The starting design is an 87-residue helical minibinder that sits against a bacterial death-on-curing family toxin, part of a type II toxin-antitoxin system.

Target sequence: MLEIANILTIHERLIHEFGGTLGLRDNELLESAISRPFQTFDSKDLYPTIEEKASAIIESIVTNHPFIDGNKRTGYTLFRLLLLSGGKDIDCSQKEKYKFVISIAERRLDYEEILKWTRGKITPAS

Starting binder: MSPETQEAVDKLVKFVKKNAKKKGIGDDDTAFLIYQIMVIAKFAGAKALKALLKDLEKAEKKKGEALSYKDLAKVINKYLKPYLHLL

The predicted pose of the binder on its target:
């Protein structure tokens, strides 16, 4: 289970390493984003597969901006971490990864399009 | 985090960023590698981080050039795998 304290600690390190203004703009947006992948309706997971869970968290973080800065980078790392926890990784070029995250940030990809991209790039983790 | 663990993290981050620059690894993938190091730091501690750095240095020496993303991930995953269920 993702813990807010761990996410905040790592966000701080990433701001230190890559720049930007440290800070949580909206704590409730962060809590909502990390809960979303694990939500249930009528006792069934809304996002049953790890691909669905990872697609949900990157969409929420990148589009809703819970942090002042580093939302793209943090959303991407959580996306990759969830995939890795399910034994999955992404295999594509650095250019393709960059365009993916930018496309989410610019709201050019909705959830289903993010999921389709994810499914098309997934590979077993080494 | 203990000062010993912080020092080990800093050395690993420096190693990863050096290789990322040389191999054209983007900032998002570099951040993901750093995140994995931070997870290892939390659950496994300084001894594991030092062993990880030694393995990375061996891999770089054996390859004779900077490590790619796939090279870095392979070595880091060895140390991360025992703790993935805790995420």
């Amino acid at each position: 289970m993702l813990e807010i304290a761990n996410i905040l600690t790592i966000h701080e390190r990433l701001i230190h390493e890559f720049g930007g203004t440290l800070g949580l703009r909206d704590n409730e947006l962060l809590e909502s984003a990390i809960s979303r992948p694990f939500q249930t309706f009528d006792s069934k997971d809304l996002y049953p597969t790890i691909e669905e869970k990872a697609s949900a968290i990157i969409e929420s973080i990148v589009t809703n901006h819970p942090f002042i800065d580093g939302n793209k980078r943090t959303g991407y790392t959580l996306f990759r971490l969830l995939l890795l926890s399910g034994g999955k990784d992404i295999d594509c070029s650095q250019k393709e990864k960059y365009k993916f995250v930018i496309s989410i940030a610019e709201r050019r990809l909705d959830y289903e399009e993010i999921l389709k991209w994810t499914r098309g790039k997934i590979t077993p983790a080494s | 985090m203990s000062p010993e663990t912080q020092e080990a993290v800093d050395k690993l981050v420096k190693f990863v960023k050096k290789n990322a620059k040389k191999k054209g690894i983007g900032d998002d993938d570099t951040a993901f590698l750093i995140y994995q190091i931070m997870v290892i730091a939390k659950f496994a501690g300084a001894k594991a981080l030092k062993a990880l750095l030694k393995d990375l240095e061996k891999a770089e020496k054996k390859k004779g050039e900077a490590l790619s993303y796939k090279d870095l991930a392979k070595v880091i995953n060895k140390y991360l795998k025992p703790y993935l269920h805790l995420l």

Every structure and effect described here is predicted, and none rests on a binding measurement.

The binder's second helix supplies most of the interface. Its Asp27 pairs with target Arg73, and its Asp29 with target Arg80 and Lys97. Further along, binder Ala31, Phe32, Ile34, Tyr35 and Met38 cover a largely nonpolar surface that includes target Ile10, Leu14, Phe18, Leu81 and Leu84. From the first helix, binder Asp10 and Lys17 reach target Arg13 and Glu17.

Each round mutates the baseline, the best binder so far, and is compared with it.

## Round 1: D29N

Binder Asp29 forms salt bridges with target Arg80 and Lys97 and hydrogen bonds with Tyr76 and Gln94. With asparagine in its place, predicted binding is weaker. The amide makes only a hydrogen bond to Arg80, which suggests that similar shape cannot substitute for negative charge between these basic residues.

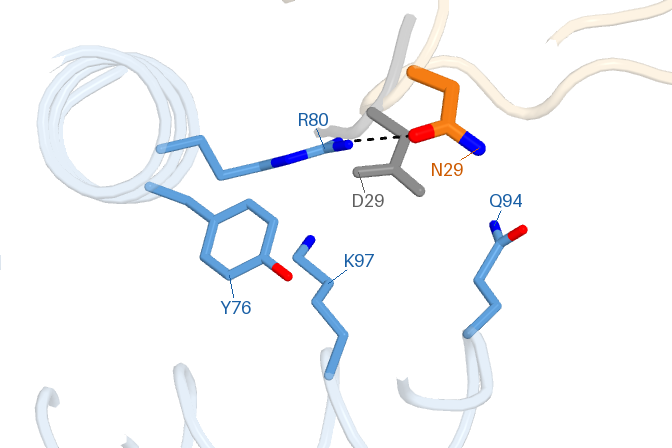
D29N, with the old side chain in gray, the new in orange, and target Tyr76, Arg80, Gln94 and Lys97 in blue. Here and below, any dashes link polar atoms that lie close in one sampled model; a bond that most other predictions lack is treated as absent in the text.

## Round 2: F32V

This mutation shrinks binder Phe32, which lies against target Thr77, Arg80, Leu81 and Leu84. Predicted affinity is essentially unchanged, and the baseline stands. Valine touches target Tyr76, Thr77 and Arg80, while binder Gln36 and Leu80 pick up target Leu84. Binder Asp29 loses its hydrogen bonds to Tyr76 and Gln94, so gains and losses may cancel.

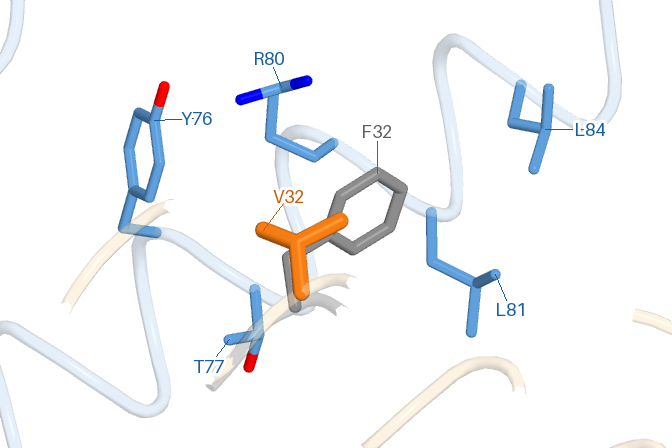
F32V beside target Tyr76, Thr77, Arg80, Leu81 and Leu84.

## Round 3: D29A

Alanine removes the carboxylate linking binder Asp29 to target Arg80 and Lys97. Predicted affinity falls sharply. The methyl group finds no lasting partner, and although binder Asp28 now pairs with target Arg73 and Lys97, a neighboring acid apparently cannot compensate.

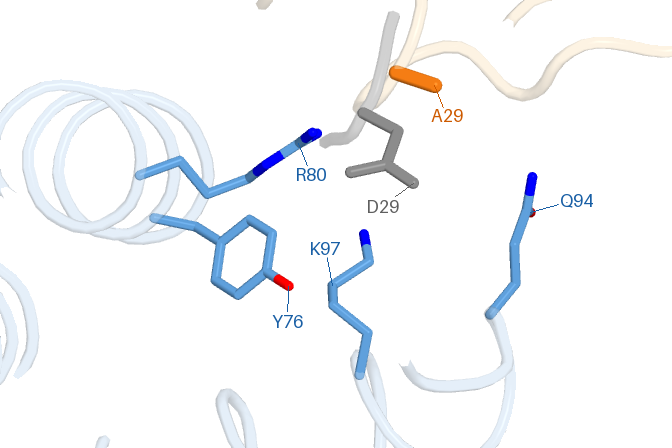
D29A beside target Tyr76, Arg80, Gln94 and Lys97.

## Round 4: D29F

The same salt-bridging aspartate becomes phenylalanine, a change predicted to destabilize the complex greatly. The ring rests against target Gln94 and Lys97 without polar bonds. Of the three replacements, only asparagine still bonds to Arg80, which may explain its milder penalty.

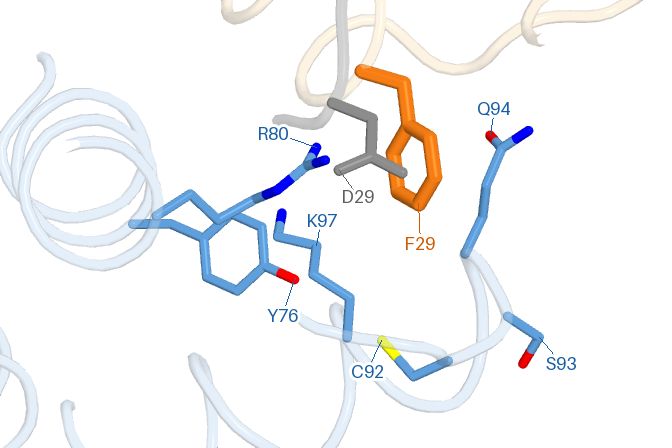
D29F among target residues including Tyr76, Arg80, Gln94 and Lys97.

## Round 5: G24D

Binder Gly24, in the loop before the second helix, only grazes target Gln94. Predicted binding is much weaker with aspartate here. The new side chain has no steady contact, the binder shifts, and its first helix loses interactions with target Arg13 and Glu17. Glycine may permit a backbone turn that keeps the helices in position.

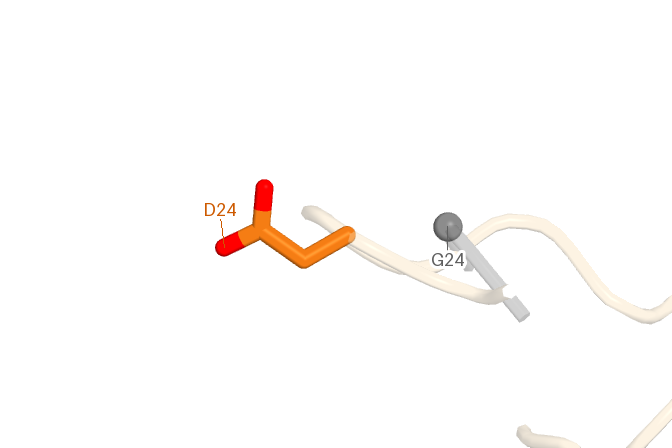
G24D, with the old binder overlaid on the new pose and no target residue near enough to draw.

## Round 6: L80S

Serine replaces binder Leu80, a fourth-helix residue in marginal contact with target Leu84. Predicted affinity rises, and L80S enters the baseline. Serine is just as peripheral, but binder Asp28 gains a salt bridge to target Arg73, binder Asn77 meets target Leu84, and the backbones of binder Leu87 and target Glu3 form a hydrogen bond. The benefit is probably indirect, through a resettling of the binder's C-terminal region.

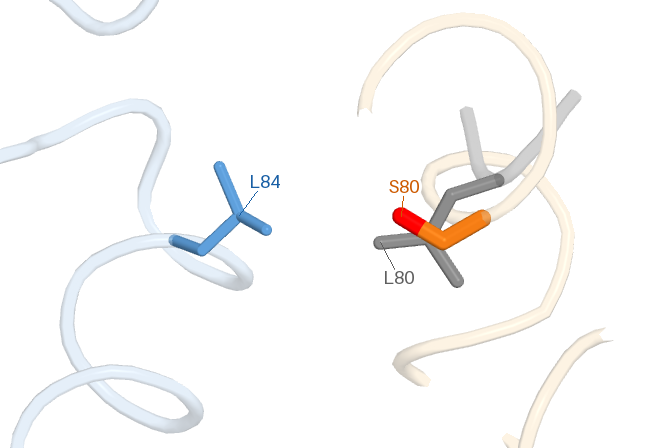
L80S next to target Leu84.

## Round 7: L87R

The binder's terminal Leu87 touches target Asn6 and Leu81, and its backbone bonds to Glu3 and Asn6. Arginine leaves predicted binding about the same and is not kept. It lies elsewhere, against target Phe38 and near the like-charged Lys53. New packing of binder Met38 on target Ile10, and binder Leu86 on target Leu82, may offset the losses.

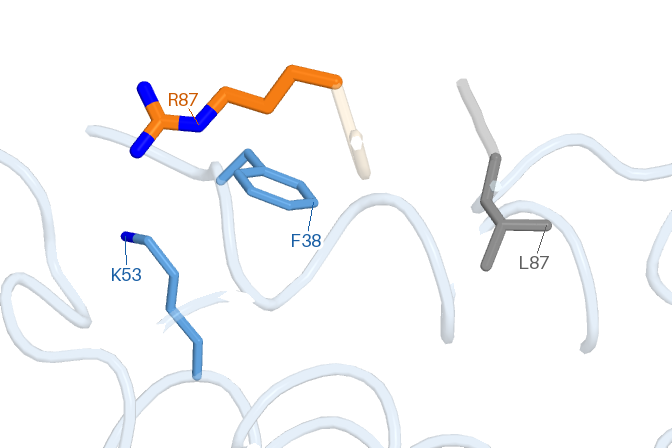
L87R near target Phe38 and Lys53, with the old binder overlaid on the new pose.

## Round 8: V9Q

Binder Val9, in the first helix, only brushes target Arg13. Glutamine is predicted to destabilize the complex. It engages Arg13 no better, while binder Asp10 loses its salt bridge there and binder Lys17 its hydrogen bond to the target Glu17 backbone. The longer, polar side chain may disturb how this helix sits.

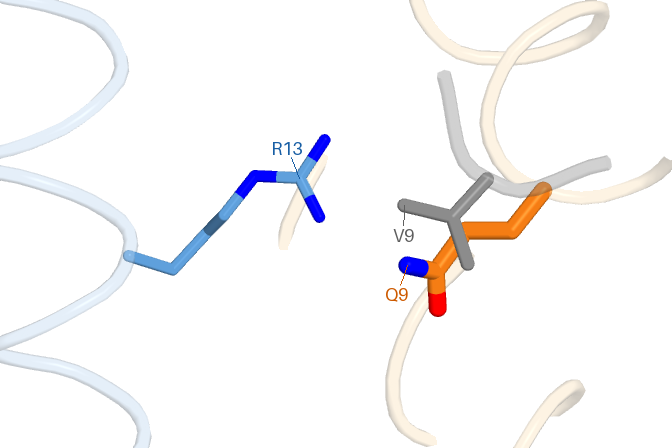
V9Q next to target Arg13.

## Round 9: F32E

Binder Phe32, now contacting target Arg80, Leu81 and Leu84, becomes glutamate. Predicted affinity falls steeply. Glutamate touches only Arg80 and forms no salt bridge with it. The likely cost is an unpaired charge partly shielded from water beside the leucines.

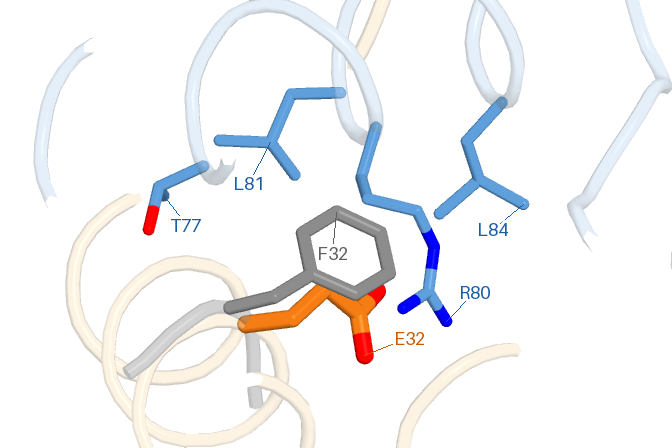
F32E beside target Thr77, Arg80, Leu81 and Leu84.

## Round 10: F32V

Valine again replaces the ring covering target Arg80, Leu81 and Leu84, this time in a binder carrying L80S. Predicted binding is stronger, and F32V is carried forward. Valine touches only Arg80, and the contacts lost elsewhere match those lost with glutamate, pointing to side-chain chemistry as the difference between them. The contacts do not explain the gain over phenylalanine, but comparison with round 2 suggests it depends on L80S.

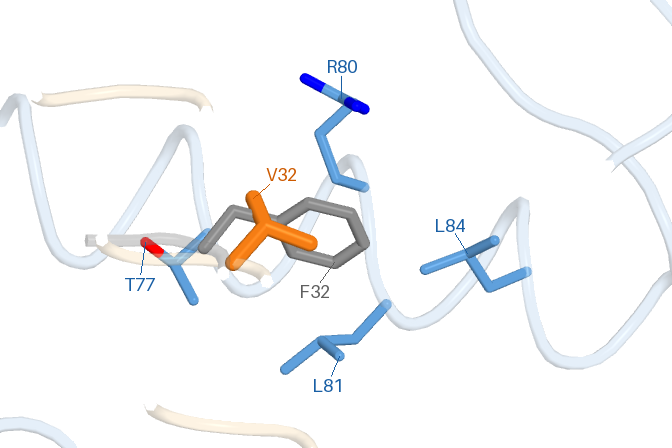
F32V beside target Thr77, Arg80, Leu81 and Leu84.

## Round 11: D10N

This mutation neutralizes binder Asp10, the salt-bridge partner of target Arg13. Predicted affinity holds level, so the baseline stays. Asparagine scarcely reaches Arg13, implying that this ion pair contributes little, perhaps because water competes for both charges.

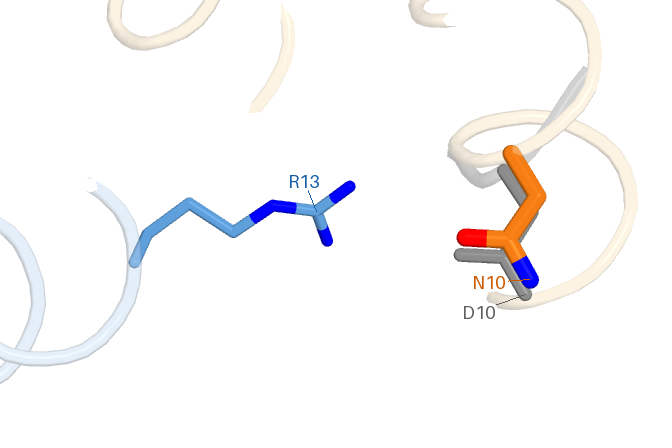
D10N next to target Arg13.

## Round 12: Y35F

Binder Tyr35 rests on target Ile10, Thr77 and Leu81. Removing its hydroxyl makes no appreciable difference to predicted binding, and tyrosine remains. Phenylalanine keeps the same partners, so the hydroxyl appears dispensable.

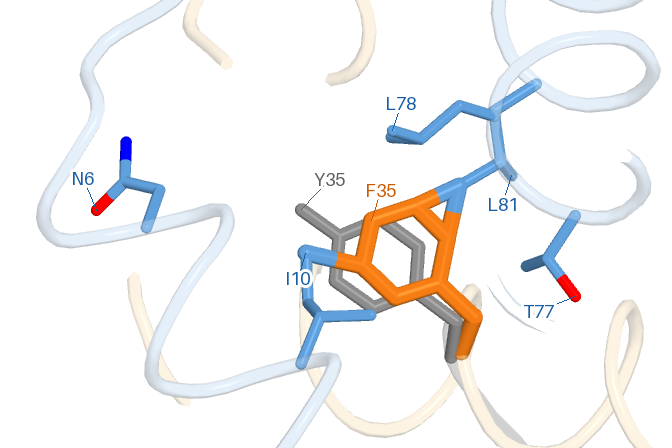
Y35F among target Asn6, Ile10, Thr77, Leu78 and Leu81.

## Round 13: N77Y

In the fourth helix, binder Asn77 hydrogen-bonds to the backbone of target Ser126. Tyrosine is predicted neither to stabilize nor to destabilize the complex, and is not adopted. It bonds to the backbone of target Leu84 and lies against that residue and Ala125, apparently an even exchange.

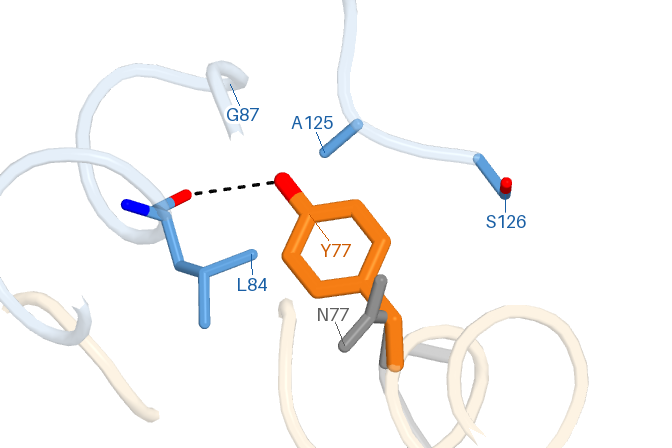
N77Y near target Leu84, Gly87, Ala125 and Ser126.

## Round 14: K17R

Binder Lys17 holds target Glu17 through a salt bridge and a hydrogen bond to its backbone. With arginine, predicted affinity is similar, and the baseline keeps lysine. Both interactions survive, as expected for another long cation, and added packing on target Glu17 and Phe18 seems worth little.

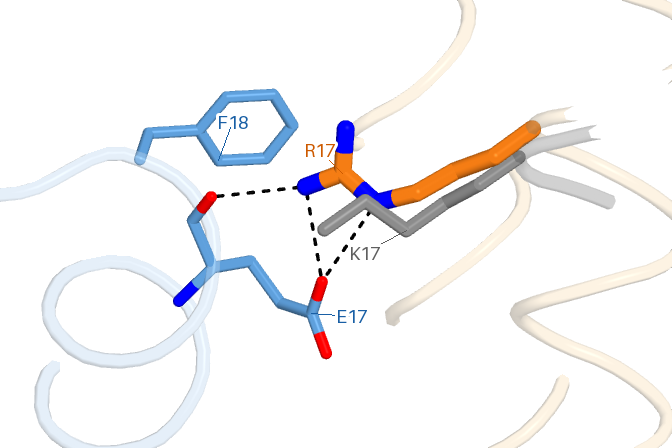
K17R beside target Glu17 and Phe18.

## Round 15: Y35G

Glycine removes the entire side chain of binder Tyr35 from target Ile10, Thr77 and Leu81. The mutation is predicted to stabilize the complex and joins the baseline. Glycine hardly contacts these residues, and binder Lys42 loses its hydrogen bond to target Asn6. However, binder Val13, Val32 and Ile34 gain packing on target Glu17, Tyr76 and Leu14, respectively. A ring here, whether tyrosine or phenylalanine, may keep the surrounding surfaces from settling together.

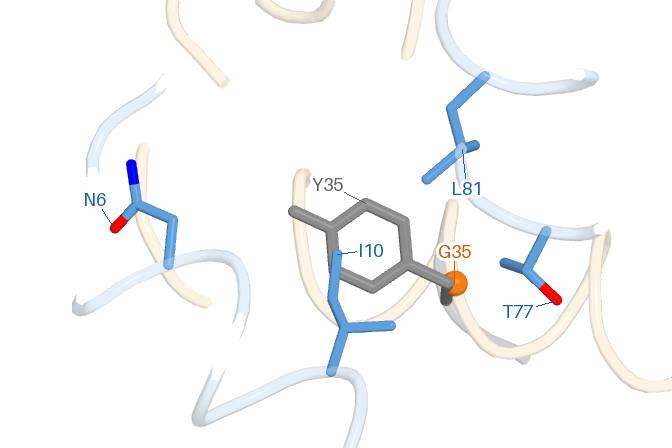
Y35G among target Asn6, Ile10, Thr77 and Leu81.

## Round 16: Y69F

Binder Tyr69, in the fourth helix, hydrogen-bonds to target Arg80 and Asp89. Predicted binding is comparable with phenylalanine, leaving the baseline as it is. Both bonds disappear with the hydroxyl, suggesting that they roughly repay the cost of taking that group out of water.

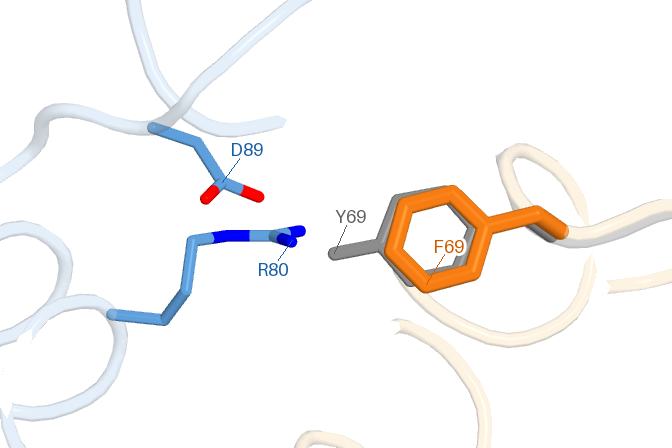
Y69F near target Arg80 and Asp89.

## Round 17: D27E

Binder Asp27, early in the second helix, touches target Phe18 and pairs with Arg73. Lengthening it to glutamate leaves predicted affinity steady, and aspartate is retained. Both contacts persist, so the site seems to accommodate either acid.

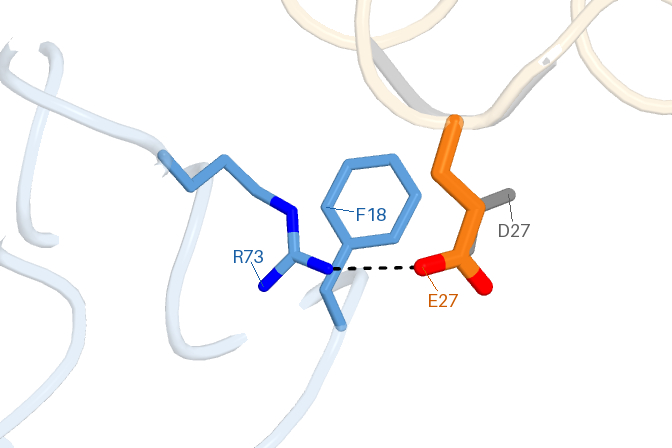
D27E beside target Phe18 and Arg73.

## The resulting design and what the target favors

The best design overall carries L80S+F32V+Y35G. Its predicted binding is much stronger than that of the starting design, and its interface is modelled with confidence.

Final binder: MSPETQEAVDKLVKFVKKNAKKKGIGDDDTAVLIGQIMVIAKFAGAKALKALLKDLEKAEKKKGEALSYKDLAKVINKYSKPYLHLL

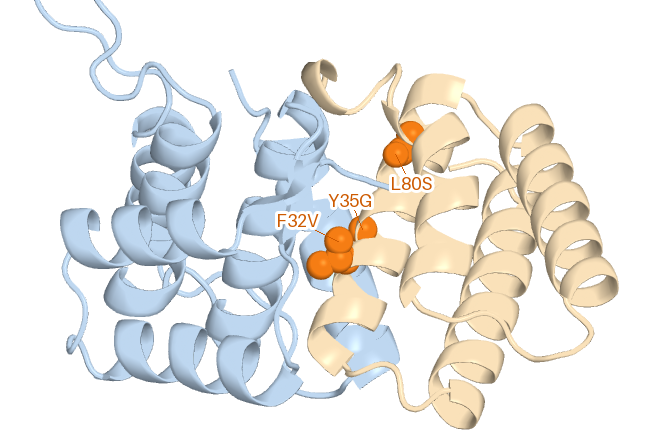
The final complex, with the target in pale blue, the binder in pale orange and the positions changed by L80S+F32V+Y35G as orange spheres.

The predictions favor a binder anchored by its second helix, with aspartate at position 29 between target Arg80 and Lys97. Either acid serves at position 27, facing target Arg73. Binder Thr30, Ala31 and Ile34 cover the patch around target Leu14 and Phe18, although these positions are not varied. Smaller residues are favored at three binder sites: serine at 80, nonpolar valine at 32 once that serine is present, and glycine at 35 in that combined background. Binder positions 10, 17, 69, 77 and 87 tolerate the replacements tried without predicted gain.

The changes to avoid, according to the predictions, are loss of the charge at binder position 29, glutamate at 32, and two mutations with almost no direct target contact: aspartate for the loop glycine at 24 and glutamine for valine at 9.